User: This site sets a mixed chemical problem: exposed tryptophans want greasy, flat cover, while the lysines, arginine and acids around them want matching charges. The target is a fucose-specific lectin, and the binder is a 78-residue minibinder.
Target sequence: MGWNQWALFRFSNKTYDDTLKLVFPNKGDHWGWPFADTQDSGTRNRITYDEIQDKEIGPQTSYAYGQTGKQNEWAGMEGTVDIWTKAAAGISGQKIARVYYSCPWSGKNQFTITDIASGWNVTHWGADYDGDALGSITIEEVGIRL
Starting design: NLLEELIAKYGPENARFFAAVARLVEAVQRRKRRAAGEEGPETPAEAEEEEQAQGVIRRNKDPILQQVYREQMAKAEQ

Structure prediction before any mutation:
């Protein structure tokens, strides 16, 4: 088993009309630090949760961030991020999903999507539940036509 | 270092809690150095790390671990 507990999350907005944003509902429930879209989980590409929240993910685009535990800390990493639509003229933003992730130093990794809003499909692939790292995960957001 | 000492004494099962304690002790020490003019202003990264550590302490209800936290903070505040 390696000592590296990390994940890279790619949010792929497959809508034609919605801009999405990422919201951290409680940063105090996180463990670890976020990093920019690279394969590295070190400190050289560190960003802040506020920088992630400032990002707008336009239709047919994607955005990625990672999160990592600290080497030699034995504490893993953990977090929750909500996916929201951006408010637009006359329409309030809405939460469309809640993403929870955990990459413990010891034991199985966790990745779940809950609270998927009516009219949305939010799916994922690439989570490594048995690895040292949770790995690179794609999360796809699609509006369901009625 | 403090994390290694706590792991050695209590085992690794609560390593995140002990990492949080160590982080908060270091935050106290950094504030003392800042008051003495020996450290720069708090960075956003340091603030995020302190917030995470406080959350871990607040959420853990084990009285033995809470006593460890209180003892280490009292020592650091001296």
């Amino acid at each position: 088993m390696g000592w590296n507990q990390w994940a890279l999350f790619r949010f792929s907005n497959k809508t034609y009309d919605d801009t999405l944003k990422l919201v951290f509902p409680n940063k105090g429930d996180h463990w670890g630090w976020p990093f920019a879209d690279t394969q590295d989980s070190g400190t050289r590409n560190r960003i802040t949760y506020d920088e992630i929240q400032d990002k707008e993910i336009g239709p047919q685009t994607s955005y990625a961030y990672g999160q990592t535990g600290k080497q030699n800390e034995w504490a893993g990493m953990e977090g929750t991020v909500d996916i929201w639509t951006k408010a637009a003229a006359g329409i309030s933003g809405q939460k469309i999903a809640r993403v929870y992730y955990s990459c413990p130093w010891s034991g199985k990794n966790q990745f779940t999507i809950t609270d998927i809003a009516s009219g949305w499909n939010v799916t994922h692939w690439g989570a490594d539940y048995d690895g040292d790292a949770l790995g690179s995960i794609t999360i796809e957001e699609v509006g369901i036509r009625l | 270092n403090l994390l290694e000492e706590l792991i050695a004494k209590y085992g690794p099962e609560n390593a995140r809690f002990f990492a949080a304690v160590a982080r908060l002790v270091e935050a106290v020490q950094r504030r003392k150095r800042r008051a003495a003019g020996e450290e720069g202003p708090e960075t956003p990264a340091e603030a995020e790390e302190e917030e995470q550590a406080q959350g871990v302490i607040r959420r853990n209800k084990d009285p033995i671990l809470q006593q460890v936290y209180r003892e280490q903070m009292a020592k650091a505040e001296q």
How does the starting design meet that surface?

Model: Everything here about binding comes from structure-based computation; none of it has been measured. In the model, three binder helices share the work. Helix 1 places L3 and E4 against the target's W74. Helix 2 lays A15, R16, A19, A20 and R23 along the target's W31, E73, W74 and A75. Helix 3 runs past the target's G28, R46 and Y49. This design is the first current lead.

User: Take a mutant with A15->V in helix 2 and Q52->Y in helix 3. What happens?

Model: The modelled interface deteriorates sharply, and the current lead stays. Binder A15 touches the target's W74, while Q52 lies against H30 and W31 and H-bonds to the backbone of G32. The mutant has no reliably predicted placement, so its new contacts can't be read. Tyrosine is probably too bulky for glutamine's place, though the two mutations aren't separated.

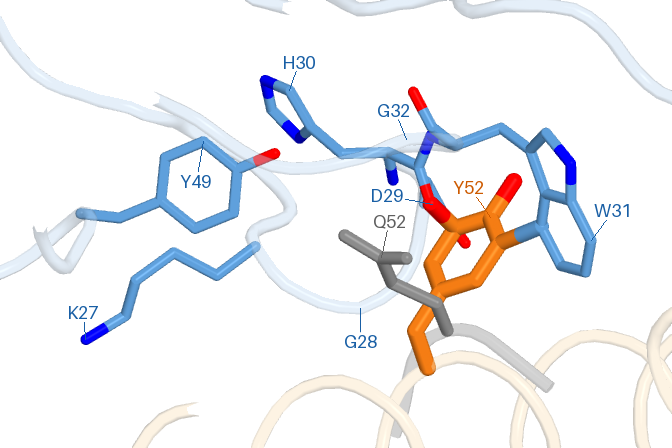
Q52->Y on the binder, with the old side chain gray, the new one orange and target residues including H30, W31 and G32 blue. Only one of the repeated predictions is pictured each time, with dashes for its possible hydrogen bonds; a bond that most other predictions lack is treated as absent in the text.

User: Next, A20->D in helix 2 with E49->P in helix 3?

Model: Again the modelled interface deteriorates greatly, so the lead is unchanged. Binder A20 rests on the target's W31, and E49 forms a salt bridge with R46. The prediction settles on no dependable pose for the mutant. Proline tends to disrupt a helix and carries no charge for R46, while aspartate puts a charge against an aromatic ring; either could contribute.

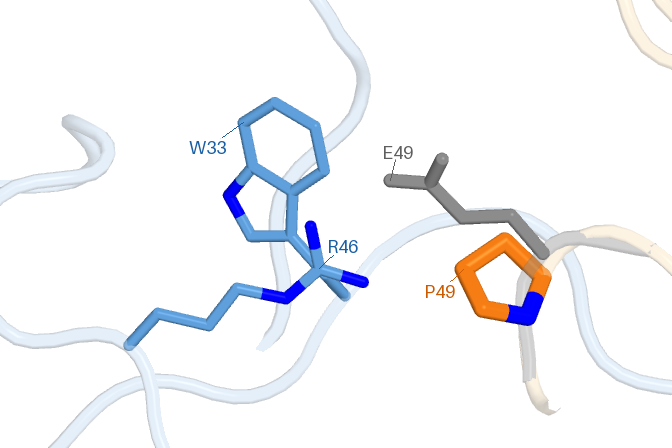
E49->P, laid onto the earlier design's pose, near the target's R46 and W33.

User: And R16->V in helix 2 together with E48->D in helix 3?

Model: This mutant isn't carried forward: its modelled interface deteriorates by a large margin. Binder R16 covers the target's W31 and A75, H-bonds to the backbone of A75 and pairs with E78. E48 sits on T48 and Y49, with an H-bond to the backbone of Y49. No trustworthy arrangement replaces these. Valine can't form arginine's salt bridge, which is a likely part of the loss; aspartate keeps the charge but is shorter.

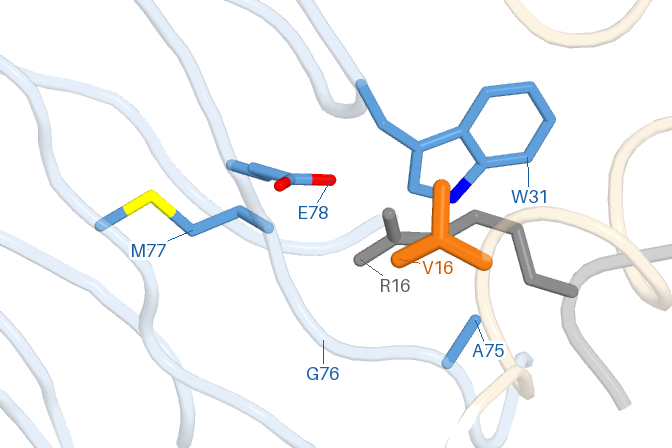
R16->V on the binder, beside the target's W31, A75 and E78.

User: Three mutations now: R23->I in helix 2, plus E48->V and E51->R in helix 3.

Model: The modelled interface is much the worse for them, and the lead stands. In it, binder R23 lies on the target's W31 and pairs with E73, E48 holds T48 and Y49, and E51 touches G28. The mutant's pose is too uncertain to show what replaces them. Isoleucine and valine both give up charged or polar contacts, a plausible cause, but E51->R is not tested apart.

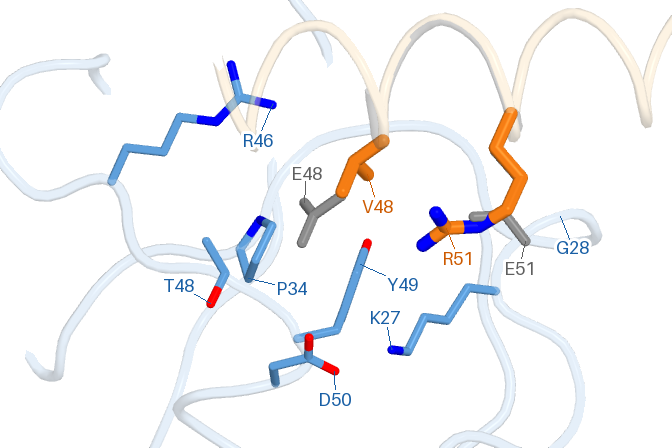
E48->V and E51->R, laid onto the earlier design's pose, near the target's K27, G28, T48 and Y49.

User: What about V28->A in helix 2 and V56->P in helix 3?

Model: A steep deterioration of the modelled interface, so nothing changes in the lead. Binder V28 has no steady contact with the target, whereas V56 sits against W31. With the mutant's placement unresolved, the contacts can't settle the cause. Proline's poor fit within a helix makes V56->P the likelier suspect.

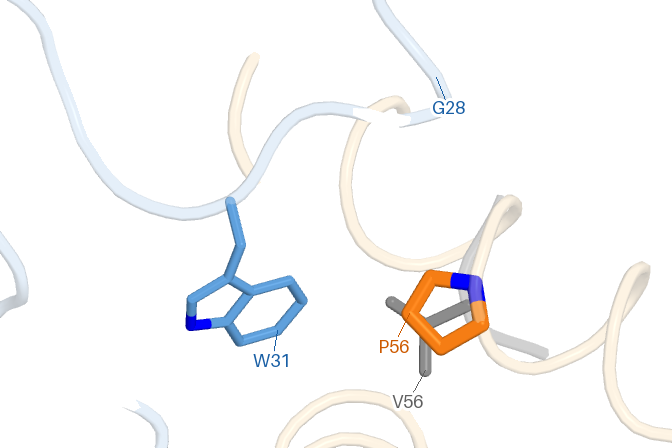
V56->P on the binder, near the target's W31 and G28.

User: Now P12->Y, in the loop between helices 1 and 2, with A45->L in helix 3.

Model: The modelled interface improves greatly, and this mutant becomes the current lead. Binder P12 had no steady contact; Y12 reaches the target's W74 and W105. A45 touched only R46, while L45 covers R46 and T48. Q52 also gains an H-bond to Y49, though E49 keeps only its salt bridge with R46. Larger side chains filling more of the surface probably help, but the credit can't be divided between them.

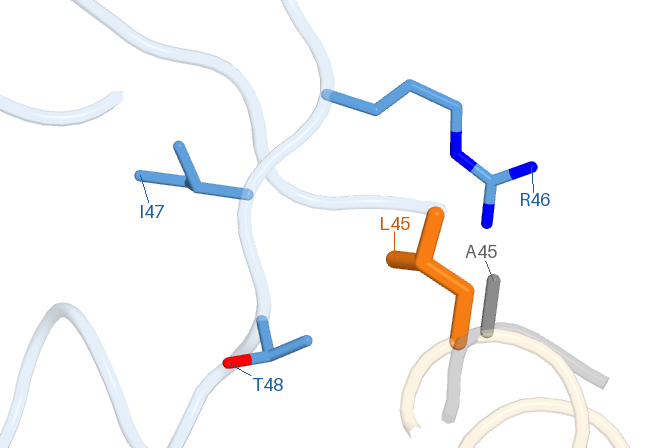
A45->L on the binder, against the target's R46, I47 and T48.

User: Building on that, try L45->I, E49->L and G55->D, all in helix 3.

Model: The modelled interface deteriorates severely, and the lead keeps L45, E49 and G55. There, the binder's L45 covers the target's R46 and T48, E49 pairs with R46, and G55 makes slight contact with G28. The mutant has no pose firm enough to interpret. Leucine at 49 can't form the salt bridge, one plausible reason among three changes.

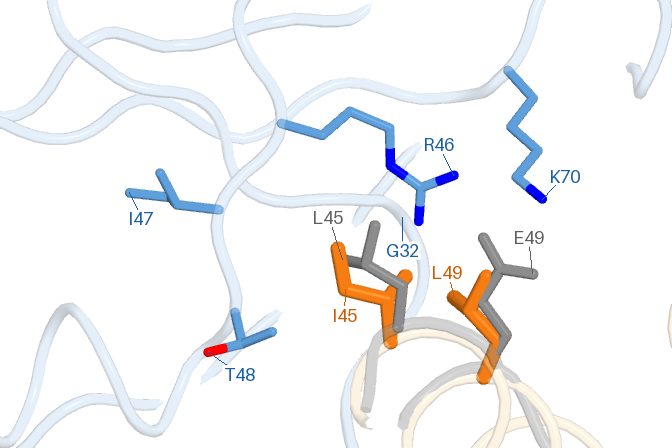
L45->I and E49->L, laid onto the earlier design's pose, near the target's R46, I47 and T48.

User: Would Y12->L in the loop and E48->W in helix 3 do better?

Model: No, the modelled interface falls off heavily and both mutations are dropped. Binder Y12 rests on the target's W74 and W105. E48 contacts T48 and Y49 and H-bonds to the backbone of Y49 and D50, despite lying near D50's like charge. None of this can be traced in the mutant's uncertain pose. Tryptophan is much larger than glutamate and uncharged, so it may not fit the same role.

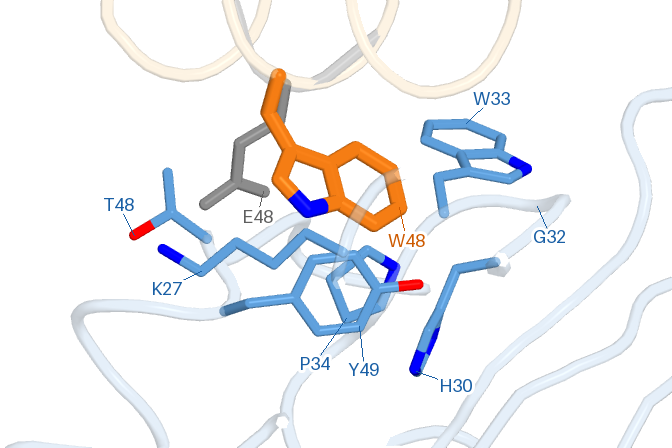
E48->W, laid onto the earlier design's pose, near the target's K27, T48 and Y49.

User: R23->S in helix 2, with Q52->D and R59->L in helix 3?

Model: The modelled interface deteriorates drastically, leaving the lead in place. Binder R23 pairs with the target's E73 but sits near K70's like charge; Q52 H-bonds to Y49 and the backbone of G32; R59 pairs with D29 and H-bonds to the backbone of G28. The prediction offers no secure replacement. Leucine can't pair with D29, which probably costs something, but three mutations came together.

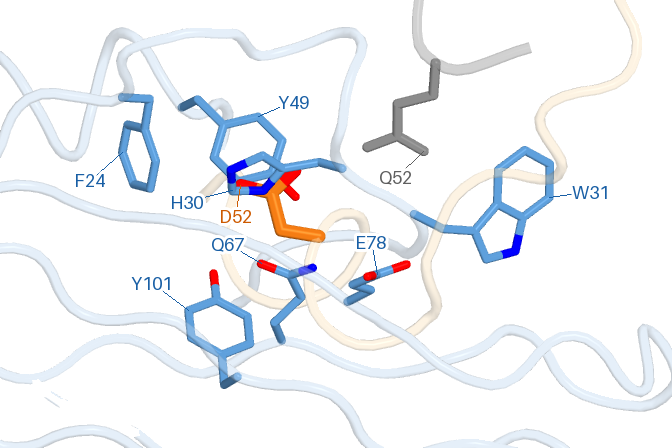
Q52->D, laid onto the earlier design's pose, near the target's H30, W31 and Y49.

User: Then two in helix 2: R16->I and R23->K.

Model: The modelled interface suffers a large deterioration, so both arginines stay. Binder R16 spans the target's W31 and A75 and pairs with E78; R23 touches W31 and pairs with E73. The mutant finds no convincing pose. Isoleucine, like valine before it, can't pair with E78, a likely weakness. Lysine keeps the positive charge at 23, so charge loss there isn't the explanation.

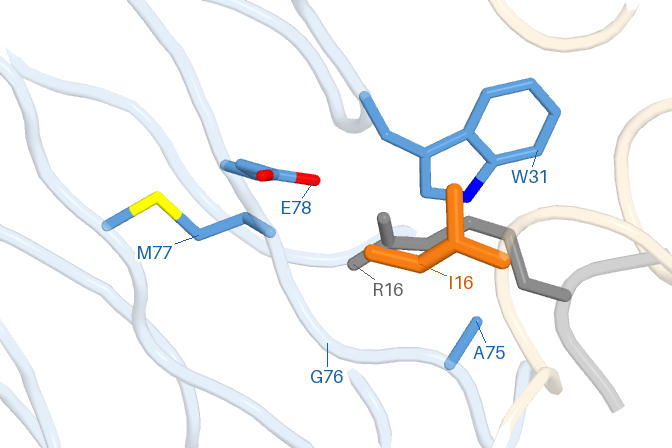
R16->I on the binder, beside the target's W31, A75 and E78.

User: How about Y12->Q in the loop, A19->V in helix 2 and L45->V in helix 3?

Model: The modelled interface deteriorates plainly, and the lead is retained. This time the contacts are readable. Binder Q12 keeps the target's W74 but loses W105, and V45 keeps R46 but loses T48. V19 still meets W31 and E73, as A19 did, while L3 lets go of E73. Smaller or less aromatic side chains covering less surface would fit the result.

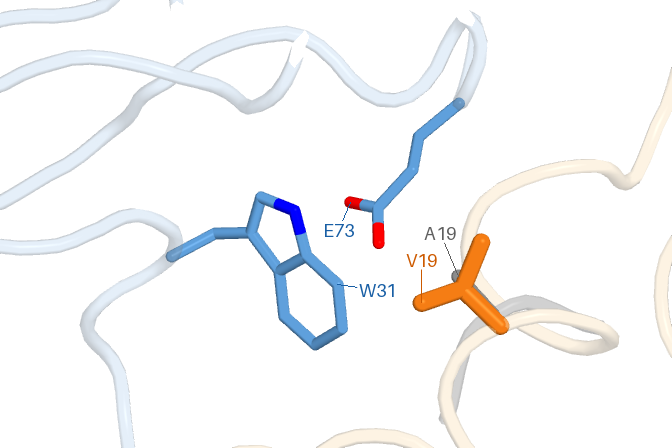
A19->V on the binder, against the target's W31 and E73.

User: L3->I in helix 1, Y12->I in the loop and E48->A in helix 3?

Model: The modelled interface is far poorer, so this mutant goes no further. Binder I12 still reaches the target's W74 and W105, and I3 keeps W74 but loses E73; E4 picks up W74. The widest gap is at 48, where alanine has no steady contact in place of glutamate's hold on T48, Y49 and D50. Losing that polar anchor is the likeliest reason, though not an isolated one.

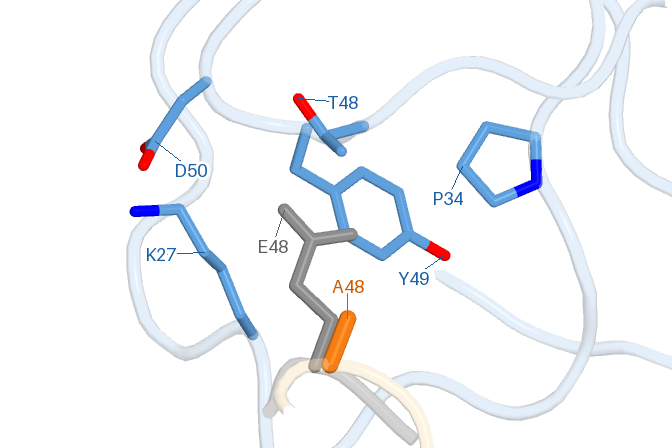
E48->A on the binder, near the target's T48, Y49 and D50.

User: Consider A15->L and R23->S in helix 2 with R59->N in helix 3.

Model: Another severe deterioration of the modelled interface; the lead is untouched. In it, binder A15 meets the target's W74, R23 meets W31 and E73, and R59 pairs with D29. The mutant's pose is not reliable enough to compare. Asparagine is polar but uncharged, so it can't restore the salt bridge with D29, a probable part of the cost.

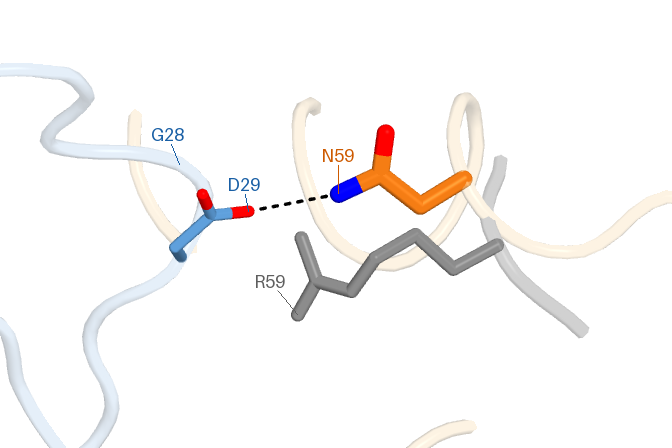
R59->N on the binder, near the target's G28 and D29.

User: A22->V and R23->D in helix 2, with P44->A at helix 3?

Model: The modelled interface improves clearly, and all three mutations enter the current lead. Binder D23 gives up arginine's contact with the target's W31 and salt bridge with E73, pairing with K70 instead, though E73's like charge is close. V22 has no steady contact, and A44 grazes T48 just as P44 did. E48 gains a salt bridge with K27. The new charge pairings may help, but no single mutation can claim the gain.

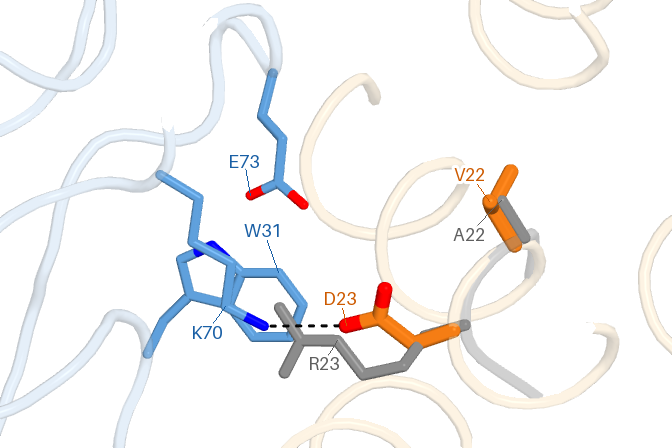
A22->V and R23->D on the binder, near the target's W31, K70 and E73.

User: From there, Y12->P in the loop, L24->M in helix 2 and L45->E in helix 3?

Model: The modelled interface deteriorates, though not drastically, and the lead holds. Binder P12 loses the target's W74 and W105, and L3 loses W74. Position 24 has no steady contact either way. E45 still covers R46 and T48, yet E48 loses its salt bridge with K27 and its H-bond to the backbone of D50. Less cover over the tryptophans is a reasonable explanation.

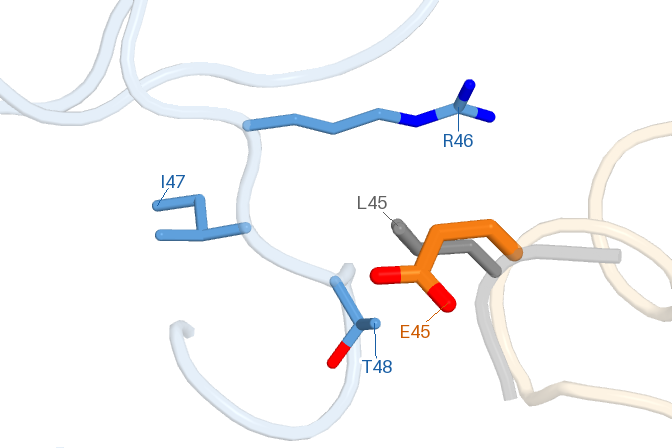
L45->E on the binder, against the target's R46, I47 and T48.

User: I7->L in helix 1, A15->M in helix 2 and A44->Y in helix 3?

Model: The modelled interface worsens enormously, and none of the three is kept. Binder I7 and A15 both sit against the target's W74, and A44 lies at the edge of T48. No dependable pose emerges for the mutant. Methionine and tyrosine are much larger than alanine, so crowding is possible, but the contacts can't confirm it.

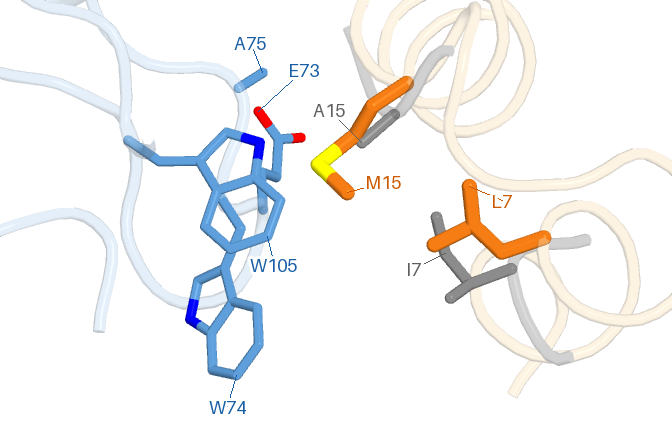
I7->L and A15->M on the binder, near the target's W74, E73 and W105.

User: And A19->I in helix 2 with A44->E and R59->E in helix 3?

Model: Here too the modelled interface deteriorates massively, so the lead remains. Binder A19 meets the target's W31 and E73, and R59 pairs with D29. The mutant's placement can't be trusted. Glutamate at 59 would bring negative charge to negative D29, a likely penalty, while the share due to 19 or 44 is unknown.

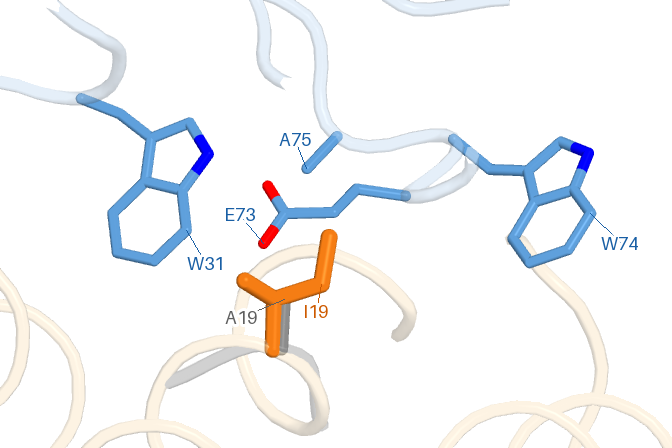
A19->I, laid onto the earlier design's pose, near the target's W31, E73 and W74.

User: Finally, L3->M in helix 1, R16->Y in helix 2 and L45->F in helix 3?

Model: The modelled interface deteriorates profoundly, and the lead survives unchanged. Binder L3 covers the target's E73 and W74, R16 pairs with E78, and L45 covers R46 and T48. The mutant gives no firm pose. Tyrosine has no positive charge for E78, which probably matters, but three contact positions changed at once.

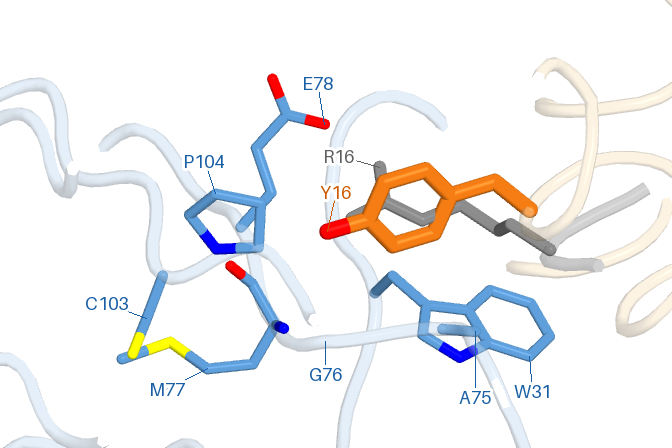
R16->Y on the binder, beside the target's W31, A75 and E78.

User: Which design is the overall best?

Model: The best is the starting design plus P12->Y, A45->L, A22->V, R23->D and P44->A, and its modelled interface is greatly improved over the start.
Final design: NLLEELIAKYGYENARFFAAVVDLVEAVQRRKRRAAGEEGPETALEAEEEEQAQGVIRRNKDPILQQVYREQMAKAEQ

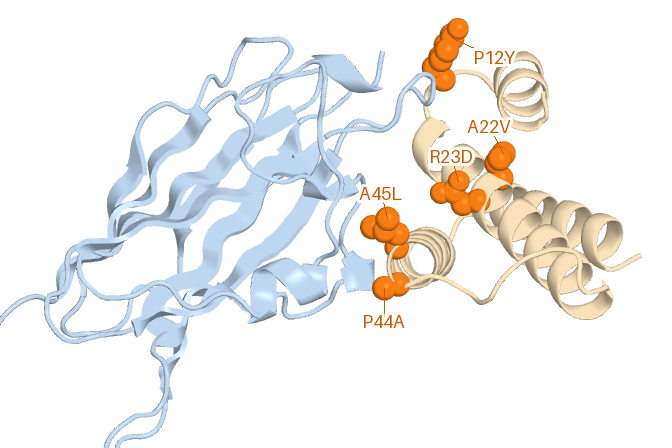
The whole final complex, with the target pale blue, the binder pale orange and the side chains that differ from the start as orange spheres.

User: So what does this target want from a binder?

Model: The predictions favor greasy and aromatic cover over the target's tryptophans: binder L3, I7 and Y12 around W74, with Y12 also reaching W105. Keep small alanines at 15, 19 and 20 where helix 2 runs close to W31 and W74; every larger or charged replacement tried there came in a losing mutant. Leucine is the best choice seen at 45, over R46 and T48.

Charges should match their partners: R16 with E78, R59 with D29, E49 with R46, and E48 with K27. E48 also H-bonds to the backbone of Y49 and D50, and even aspartate appeared there only in a losing mutant. Q52 suits the polar stretch from H30 to G32, plus Y49. At 23, aspartate facing K70 is favored over arginine, but only as part of a trio.

Avoid proline within helix 3 at 49 or 56, and avoid trading the paired charges for greasy side chains. Keeping a contact is not enough: I12 and E45 both kept theirs in losing mutants. Since every mutant combined mutations, these are leanings for each position, not isolated effects.